# Fitting a two-helix binder to a TetR-family regulator

Target, a TetR/AcrR family transcriptional regulator from Paenibacillus (possibly one domain of it): MTLQKIKTVSLQQFAKKGYDASSLQLIADEVGIKKQSIYAHFKSKDDLFLDIFKDAVDQEILELDRYFQDQSEQSLEVVLRGLIVEFKERYESAMNLRLILYIGFLIPSALESQVQALVTRYVQHKTSLVHGRLATETSVKLRVPAQSAATAYMNLIEGMLVELVYNGTDGFDLRLESSWDIYWHGLIRA

Starting binder, a 63-residue minibinder: HRPYNPVSGFYRMVAIAAVLLADRAYREWQASDGKDYEQKKRDFEKALEDAIRAIEIWLKTLQ

Modelled complex:
């Protein structure tokens, strides 16, 4: 109840304003509690941030698993192109995703190693799912090894995510259409 | 050429986006007419600090 409200408000503040602009006092004010009530659950702002960031990574990993499970009957093209579209569709409202994509904002150096470990887990999981789908595909013939296809795909999605962070959804569809057309036809046929 | 590292690629993406956002904040500050000058200046200064931090984190992933 109170813990869940603290975590929900904290996620929104961290994802929208970043670590430095967020404070335990502002979080407490928005929840409608005294700051001392936050300290009943968390030792510090750092402790709270790490808990929120870990939850964000856990939830986005679950979202990736759910996506690949839900799309298990779809063609390779639908699954891989659809994942990029899923990031676009979710970005504006998915605070966990926004938090992960904005980790470049100021955080204390004491948090860097723990945040980097969580990011590594997220990135490696996403890469593993993409590679796994490519490596197990049997309905179409890939012109390159699955690892090469996964590497090129990850470069493509990274470029699309830069665009998403910088411009939001403006121009995203045109860039995806062009980039995907070249990637897909390069992957499947000469 | 260095082999692709997905973790380093992710942090490169974050750093590029942060630099672009800092550039946008700079241009908005330079275009301000005085009534929001101080806020636009603070927005730019924060965005620049974030970009520098993102670059530092990314560079650590390169070895």
């Amino acid at each position: 109840m109170t813990l869940q409200k603290i975590k929900t408000v904290s996620l929104q503040q961290f994802a929208k304003k970043g670590y430095d602009a967020s404070s335990l006092q502002l979080i407490a004010d928005e929840v409608g509690i005294k700051k001392q009530s936050i300290y009943a659950h968390f030792k510090s702002k750092d402790d709270l941030f790490l808990d929120i960031f870990k939850d964000a990574v856990d939830q986005e990993i679950l979202e990736l698993d759910r996506y690949f499970q839900d799309q298990s009957e779809q063609s390779l093209e639908v699954v891989l192109r659809g994942l990029i579209v899923e990031f676009k569709e979710r970005y504006e409202s998915a605070m966990n995703l926004r938090l992960i994509l904005y980790i470049g904002f100021l955080i204390p150096s004491a948090l860097e190693s723990q945040v980097q470990a969580l990011v590594t887990r997220y990135v490696q999981h996403k890469t593993s799912l993409v590679h796994g789908r490519l490596a197990t595909e049997t309905s179409v013939k890939l012109r390159v090894p699955a690892q090469s296809a996964a590497t090129a795909y990850m470069n493509l999605i990274e470029g699309m995510l830069v665009e998403l962070v910088y411009n939001g959804t403006d121009g995203f569809d045109l860039r995806l259409e062009s980039s995907w057309d070249i990637y897909w036809h390069g992957l499947i046929r000469a | 050429h260095r082999p692709y590292n997905p973790v380093s690629g992710f942090y490169r993406m974050v750093a590029i986006a942060a630099v672009l956002l800092a550039d946008r904040a700079y241009r908005e500050w330079q275009a301000s007419d005085g009534k929001d000058y101080e806020q636009k200046k603070r927005d730019f200064e924060k965005a620049l600090e974030d970009a520098i931090r993102a670059i530092e984190i990314w560079l650590k992933t390169l070895q």

The site lies mostly on target helices, with Tyr102 and Leu106 in loops. Much of it is nonpolar or aromatic: Leu101, Phe105, Val119, Val123, Val162, Val165 and Tyr166. Acidic residues, among them Asp20, Glu112 and Glu158, add negative charge. In the starting design, binder helix 1 supplies most of the contacts, while helix 2 adds a few through Asp50, Arg53 and Lys60.

Nobody has measured binding here: structures and outcomes alike are computed by a structure prediction model. Each trial modifies the template, meaning the best design so far, and a swap is carried forward only if the modelled interaction gets stronger.

## The Leu106 loop, the Val123 surface and Tyr166

Trial 1. Problem: What happens when binder helix 2 exchanges a charged side chain for a shorter, neutral one, p.Arg53Gln?

Solution: The modelled interaction stays about the same, so the template is unchanged. Arg53 packs against target Leu106, and its side chain hydrogen-bonds to the backbone of target Ile107. Gln53 keeps the hydrogen bond but loses the packing. Both side chains are polar, and the surviving bond probably helps offset the loss.

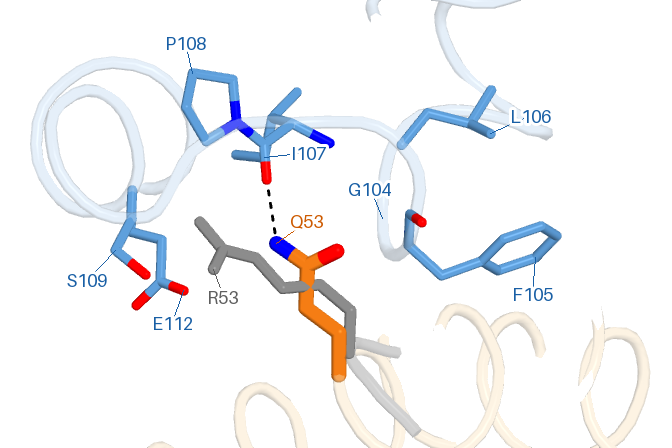
Close-up of p.Arg53Gln, with the old side chain in gray, the new one in orange and target residues, including Leu106 and Ile107, in blue. The close-ups each come from a single predicted structure, whose polar contacts are dashed; a bond that most other predictions lack is treated as absent in the text.

Trial 2. Problem: Helix 1 takes two swaps together, p.Phe10Leu and p.Val14Lys. How does the pair fare?

Solution: The modelled interaction gets far weaker, and the template stays as it is. Phe10 packs against target Ile100, Leu101, Val119 and Val123, and its backbone hydrogen-bonds to target Glu158. Val14 only grazes Leu101. With both swaps in place, the model cannot position either residue reliably, so there are no new contacts to read. A lysine's charge may suit this nonpolar area poorly, but the pair alone cannot show which swap does the harm.

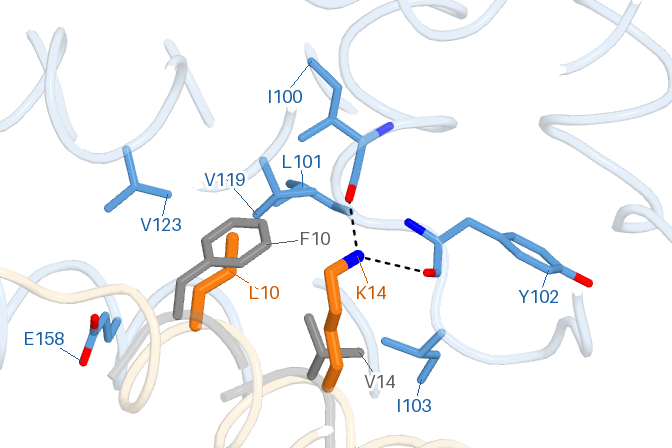
Close-up of p.Phe10Leu and p.Val14Lys, with target residues including Leu101, Val119, Val123 and Glu158.

Trial 3. Problem: Further along helix 1, p.Leu20Arg replaces a nonpolar side chain with a long, positively charged one. What does the model make of it?

Solution: There is little change in the modelled interaction, and the template keeps Leu20. Leu20 packs on target Tyr166. Arg20 does too, and it adds a salt bridge with target Glu163, while binder Ile57 gains packing on Glu112. Opposite charges explain the new bridge, but the contacts do not show why it brings no overall gain.

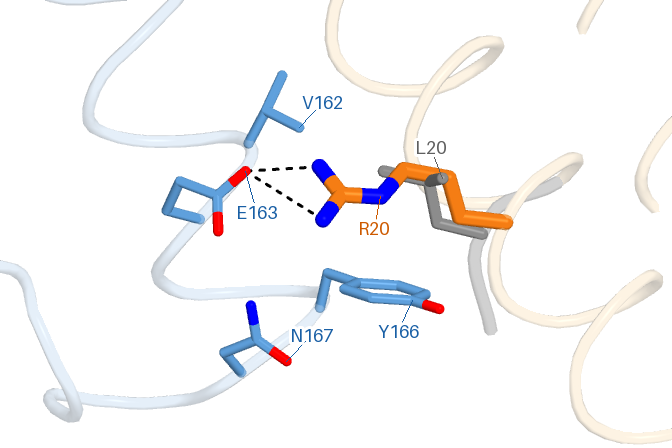
Close-up of p.Leu20Arg, with target residues including Glu163 and Tyr166.

Trial 4. Problem: Two swaps now fall on helix 2, p.Ala54Val and p.Lys60Trp. Where does the modelled interaction go?

Solution: It barely moves, and neither swap is kept. Ala54 has no steady target contact, whereas Val54 packs on target Gly104 and Phe105. Lys60 gives up its salt bridge with target Glu112, and Trp60 only brushes Gln116. Elsewhere, Lys46 gains packing on Asp20 and Ile57 on Glu112, while Phe10 loses Leu101 and Arg53 loses Leu106. Gains and losses may roughly cancel, though the two swaps cannot be judged separately.

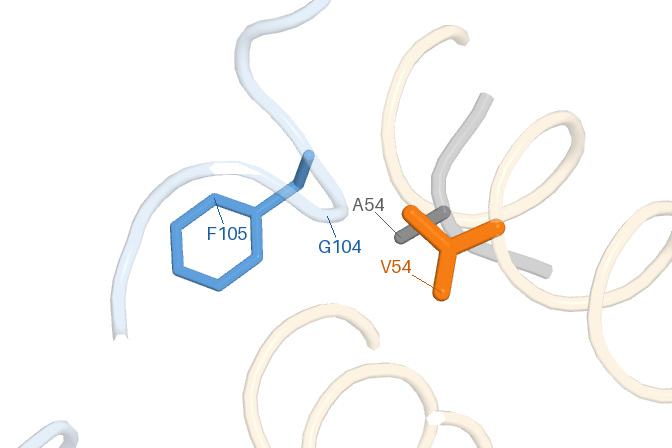
Close-up of p.Ala54Val, with target residues Gly104 and Phe105.

## The Gln116 patch and the Tyr166 end

Trial 5. Problem: Can isoleucine serve at two helix 1 positions at once, through p.Tyr11Ile and p.Leu20Ile?

Solution: The modelled interaction gets weaker, and the template stands. Tyr11 packs on target Gln116 and Val119, and Leu20 on Tyr166. Neither isoleucine is placed with confidence. Losing the aromatic ring at position 11 is the larger chemical change and a plausible cause, but the trial does not isolate it.

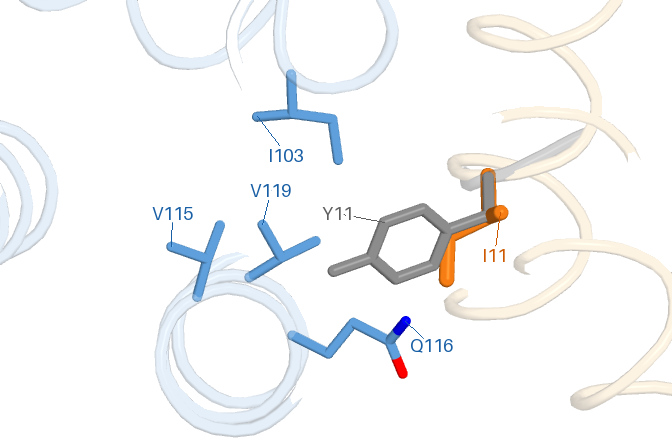
Close-up of p.Tyr11Ile, with target residues including Gln116 and Val119.

Trial 6. Problem: p.Arg24Lys keeps the positive charge on helix 1 but changes the group that carries it. Does that matter?

Solution: Hardly, since the modelled interaction is about level with the template, which keeps Arg24. The arginine side chain packs on target Tyr166, hydrogen-bonds to that residue's backbone and also hydrogen-bonds to Asn167. Lys24 retains only the packing, and Arg53 loses its packing on Leu106. The contacts do not explain why these losses cost so little.

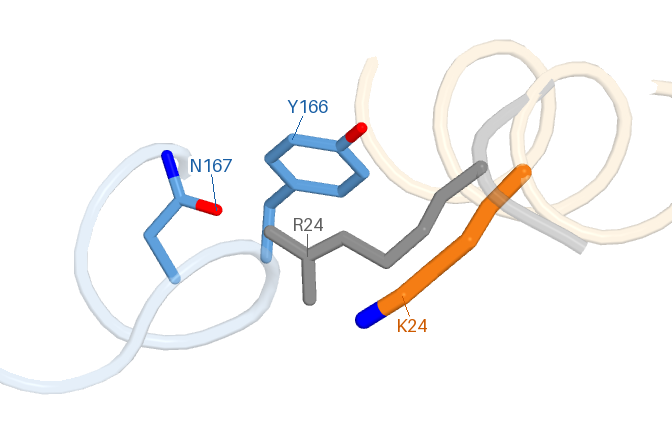
Close-up of p.Arg24Lys, with target residues Tyr166 and Asn167.

Trial 7. Problem: p.Tyr11Phe removes one hydroxyl and leaves the aromatic ring. What follows?

Solution: No clear change follows in the modelled interaction, so Tyr11 remains in the template. Both side chains pack on target Gln116 and Val119. Lys46 gains packing on Asp20 and Ile57 on Glu112, while Arg53 loses Leu106. In this template the shared ring seems to be enough for the local contacts.

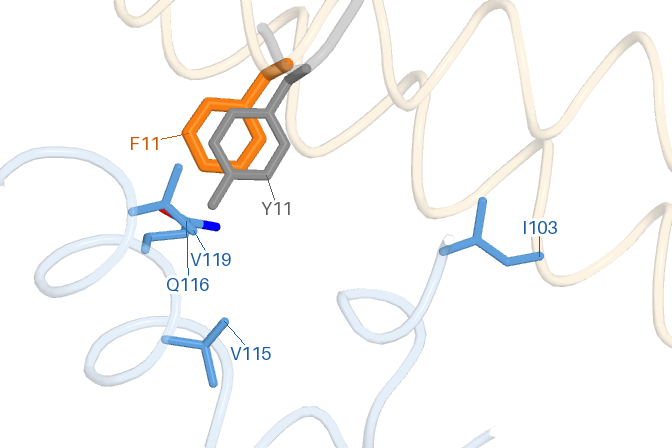
Close-up of p.Tyr11Phe in the starting design, with target residues including Gln116 and Val119.

## The Phe105 and Val123 surface, with Tyr166 beside it

Trial 8. Problem: What does p.Phe10Leu do when it is the only swap?

Solution: The modelled interaction gets stronger, and Leu10 enters the template. Phe10 touches Ile100, Leu101, Val119 and Val123 on the target and has the backbone hydrogen bond to Glu158. Leu10 packs on just Phe105 and Val123, without that bond. Elsewhere, Arg53 trades Leu106 for Ser109, Ile57 gains Glu112, Tyr4 loses Met154 and Met13 loses Glu158. The contact changes do not account for the gain, though a smaller side chain may fit more easily. Since Leu10 does well alone, suspicion in trial 2 shifts to Lys14 or to the combination.

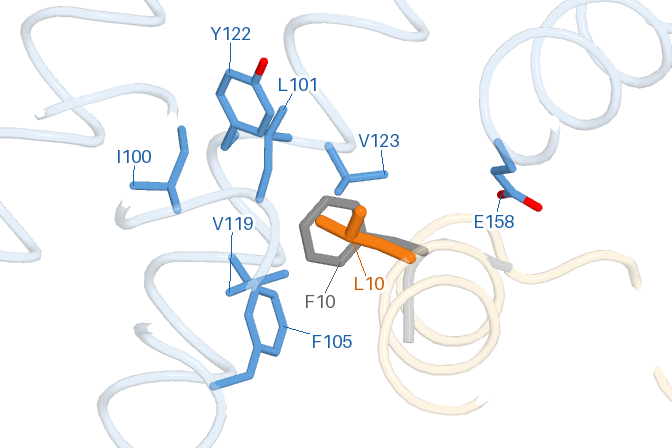
Close-up of p.Phe10Leu, with target residues including Leu101, Phe105, Val123 and Glu158.

Trial 9. Problem: At position 20 on helix 1, p.Leu20Trp brings in a large aromatic side chain. How does it do?

Solution: The modelled interaction gets far weaker, and Leu20 stays. Leu20 packs on target Tyr166, but the model finds no dependable placement for Trp20. Its bulk is a likely reason. Arginine, tolerated here in the earlier template, is long but slimmer and more flexible.

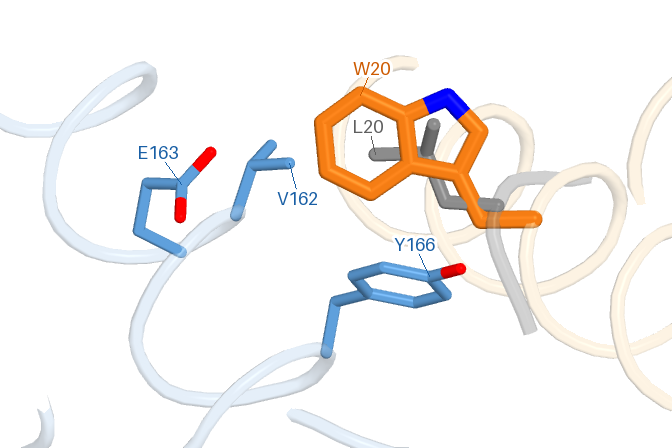
Close-up of p.Leu20Trp, with target residues Val162, Glu163 and Tyr166.

Trial 10. Problem: The template now carries Leu10. What does p.Tyr11Phe do in this setting?

Solution: This time the modelled interaction gets far weaker, and the template keeps Tyr11. The tyrosine packs on target Phe105, Gln116 and Val119, while Phe11 cannot be placed reliably. The swap removes only a hydroxyl, for which no hydrogen bond to the target is seen, so the contacts leave the drop unexplained. Comparison with trial 7 suggests that the effect depends on the rest of the template.

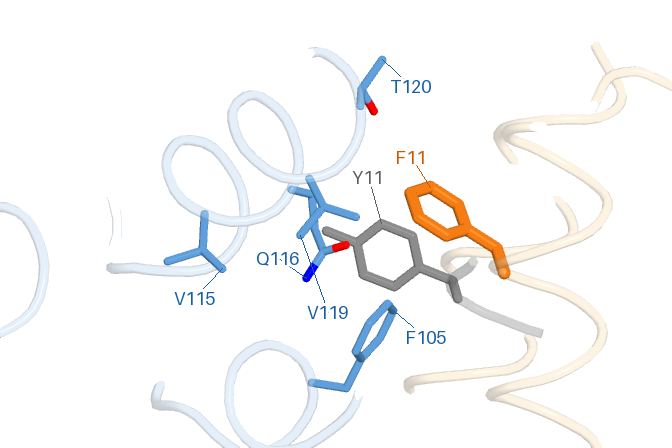
Close-up of p.Tyr11Phe in the Leu10 template, with target residues including Phe105, Gln116 and Val119.

Trial 11. Problem: p.Leu10Ala shortens position 10 further, to a single methyl group. What is the effect?

Solution: The modelled interaction gets stronger again, and Ala10 joins the template. Leu10 packs on target Phe105 and Val123, while Ala10 makes only light contact with Phe105, Val119, Val123 and Glu158. Elsewhere, Tyr4 regains Met154, Lys46 packs on Asp20, and Arg53 gives up Ser109 and a salt bridge with Glu112 for one with Asp20. As in trial 8, the smaller residue may relieve crowding, an inference from size alone.

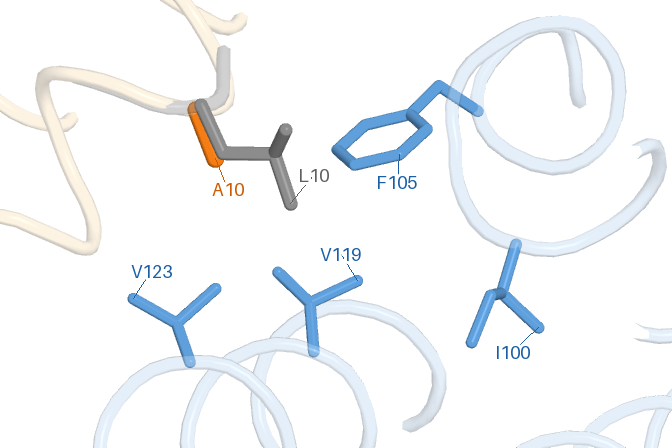
Close-up of p.Leu10Ala, with target residues Ile100, Phe105, Val119 and Val123.

Trial 12. Problem: Two neighbours on helix 1 change together, p.Gly9Ala and p.Tyr11Phe. What is the result?

Solution: The modelled interaction gets far weaker, and neither swap is kept. Residue 9 grazes target Glu158 before and after. Tyr11 packs on Phe105 and Gln116, and Phe11 adds Val119. Farther off, Pro6 loses Val123 and Ile16 loses Val162. These modest shifts do not explain so large a fall. Trial 10 casts suspicion on Phe11, but Ala9 is not cleared.

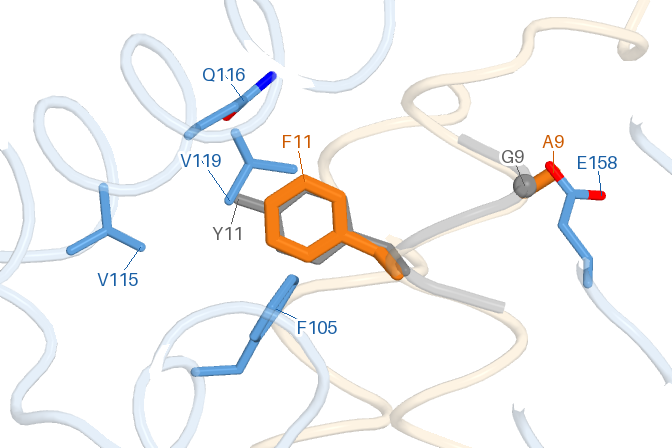
Close-up of p.Gly9Ala and p.Tyr11Phe, with target residues including Phe105, Gln116, Val119 and Glu158.

Trial 13. Problem: p.Ala10Phe restores the starting residue at position 10, and p.Lys60Arg exchanges one positive charge for another on helix 2. Where does that lead?

Solution: The modelled interaction gets weaker, and the template keeps Ala10 and Lys60. Phe10 packs on target Ile100, Ile103, Val119 and Val123 and regains the backbone hydrogen bond to Glu158. Arg60 preserves the salt bridge with Glu112. Tyr11 gains Val119 and Met13 gains Glu158, while Val14 loses Tyr102. More contacts do not mean a better prediction here. The bulk of Phe10 is the likelier cause, given trials 8 and 11, though the swaps came as a pair.

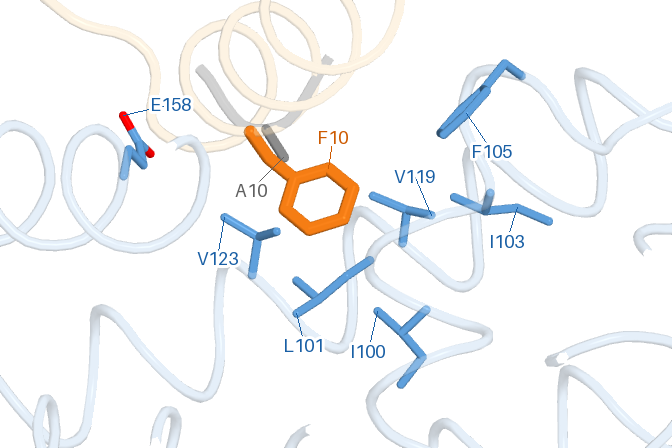
Close-up of p.Ala10Phe, with target residues including Ile100, Val119, Val123 and Glu158.

## The Val162 side, the Val123 edge and Tyr102

Trial 14. Problem: p.Ile16Val trims one carbon from a nonpolar helix 1 side chain. Does the model respond?

Solution: Only marginally, if at all: the modelled interaction is about the same, and Ile16 stays. Both residues pack on target Val162. Tyr11 gains Val119, and Arg27 gains a hydrogen bond to Tyr166. The two side chains are so alike that a small effect is unsurprising.

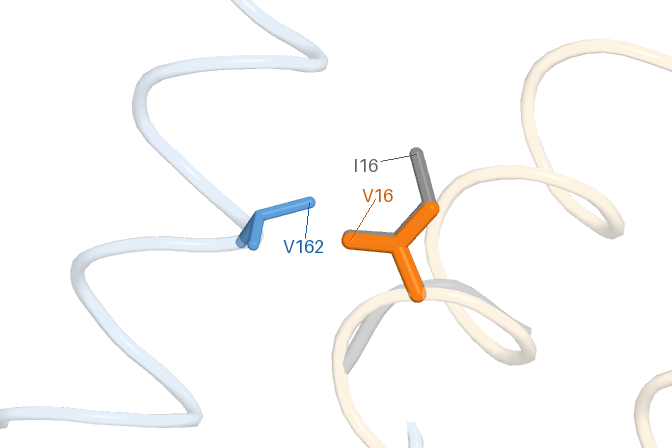
Close-up of p.Ile16Val, with target residue Val162.

Trial 15. Problem: Near the start of helix 1, p.Val7Glu puts a negative charge where a nonpolar side chain was. What comes of it?

Solution: The modelled interaction gets far weaker, and Val7 remains. Val7 packs on target Thr120 and Val123, but Glu7 has no trustworthy placement. A charged group probably pays a penalty beside nonpolar Val123 without finding a partner.

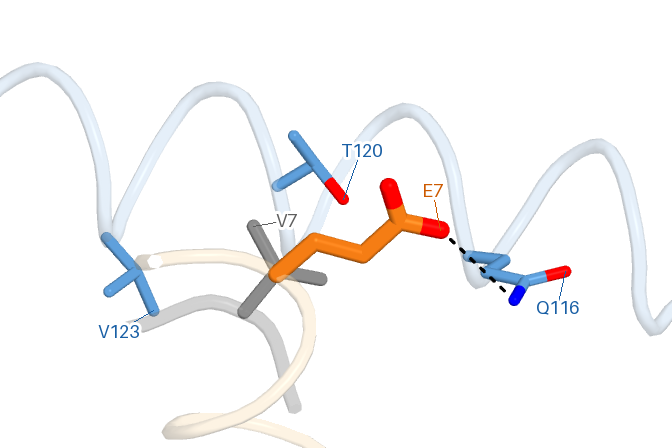
Close-up of p.Val7Glu, with target residues Gln116, Thr120 and Val123.

Trial 16. Problem: One swap lands on each helix, p.Leu21Phe on helix 1 and p.Ala54Leu on helix 2. What do they do together?

Solution: The modelled interaction gets stronger, and both enter the template. Leu21 packs on target Tyr102 and Tyr166, and Phe21 adds Val165. Ala54 just touches Leu106, whereas Leu54 packs on Phe105. Arg12 gains a hydrogen bond to Asn155, Met13 gains Leu101 and Arg53 gains a salt bridge with Glu112. In return, Val7 loses Val123, Ala17 loses Val165 and Arg24 loses its hydrogen bond to Asn167. Larger nonpolar groups probably suit these nonpolar and aromatic neighbours, but the credit cannot be divided.

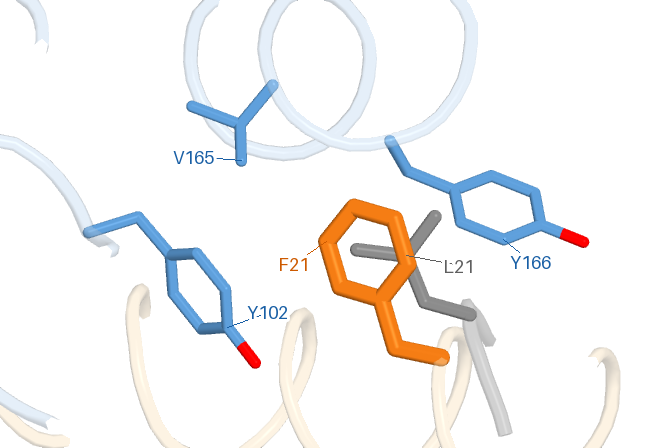
Close-up of p.Leu21Phe, with target residues Tyr102, Val165 and Tyr166.

Trial 17. Problem: p.Ala17Phe places an aromatic ring at a small helix 1 position. How does the template take it?

Solution: The modelled interaction gets far weaker, and Ala17 stays. Ala17 packs on target Tyr102, while Phe17 cannot be positioned with confidence. The likely reason is that there is too little room for the ring.

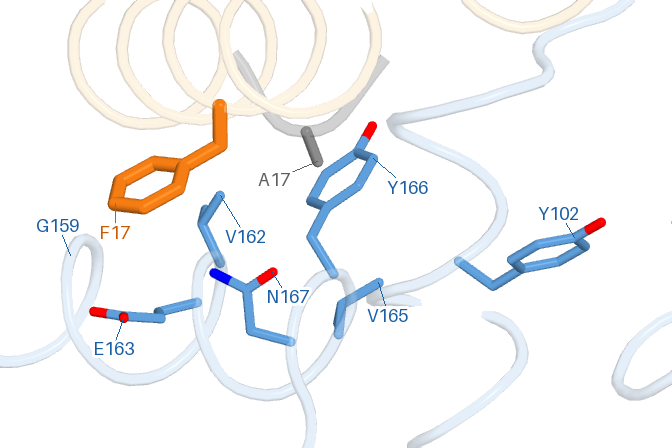
Close-up of p.Ala17Phe, with target residues including Tyr102, Val162, Val165 and Tyr166.

## The finished interface

The best design is the template from trial 16. It differs from the start by Ala10, Phe21 and Leu54, and its modelled interaction is far stronger.

Final binder: HRPYNPVSGAYRMVAIAAVLFADRAYREWQASDGKDYEQKKRDFEKALEDAIRLIEIWLKTLQ

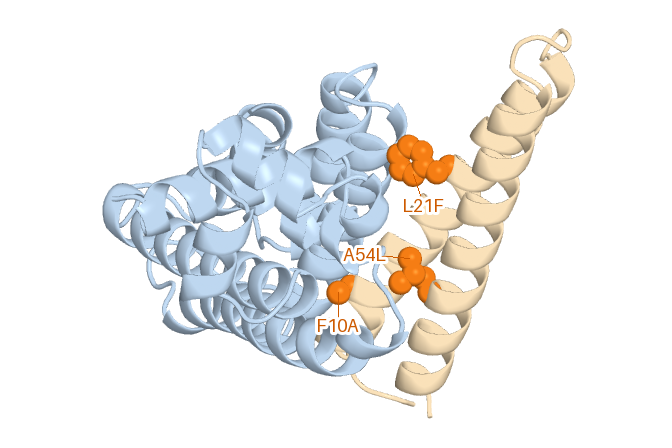
The whole final complex, with the target in pale blue, the binder in pale orange and the side chains that differ from the start as orange spheres.

## What this target wants from a binder

The predictions favor a mostly nonpolar helix 1 whose side chains are sized position by position. Position 10, near target Phe105 and Val123, does best small: leucine improves on phenylalanine, and alanine on leucine. Position 17, by Tyr102, also favors alanine over phenylalanine. Position 7 calls for a nonpolar residue such as valine, not glutamate. At position 16, against Val162, isoleucine and valine are nearly interchangeable.

Tyrosine is the safest choice at position 11, beside Phe105 and Gln116. Phenylalanine matches it in the starting design but not in the Leu10 template. At position 20, facing Tyr166, leucine works, arginine was tolerated early on and tryptophan is best avoided. Phe21, against Tyr102, Val165 and Tyr166, and Leu54, against Phe105, are favored as a pair, with their separate shares unknown.

Positive charge has natural partners in the target's acidic residues. In the final model, Arg12 pairs with Glu158, Lys46 with Asp20 and Arg53 with Glu112. Arg12 and Lys46 were never varied, however, and glutamine did about as well as Arg53 in the starting design. Position 24, at Tyr166, accepts arginine or lysine.

What the predictions warn against is bulk at positions 10, 17 and 20, negative charge at position 7 and, less certainly, lysine at position 14. They also caution against counting contacts: at position 10, the residue that touches the most is not the one the model prefers.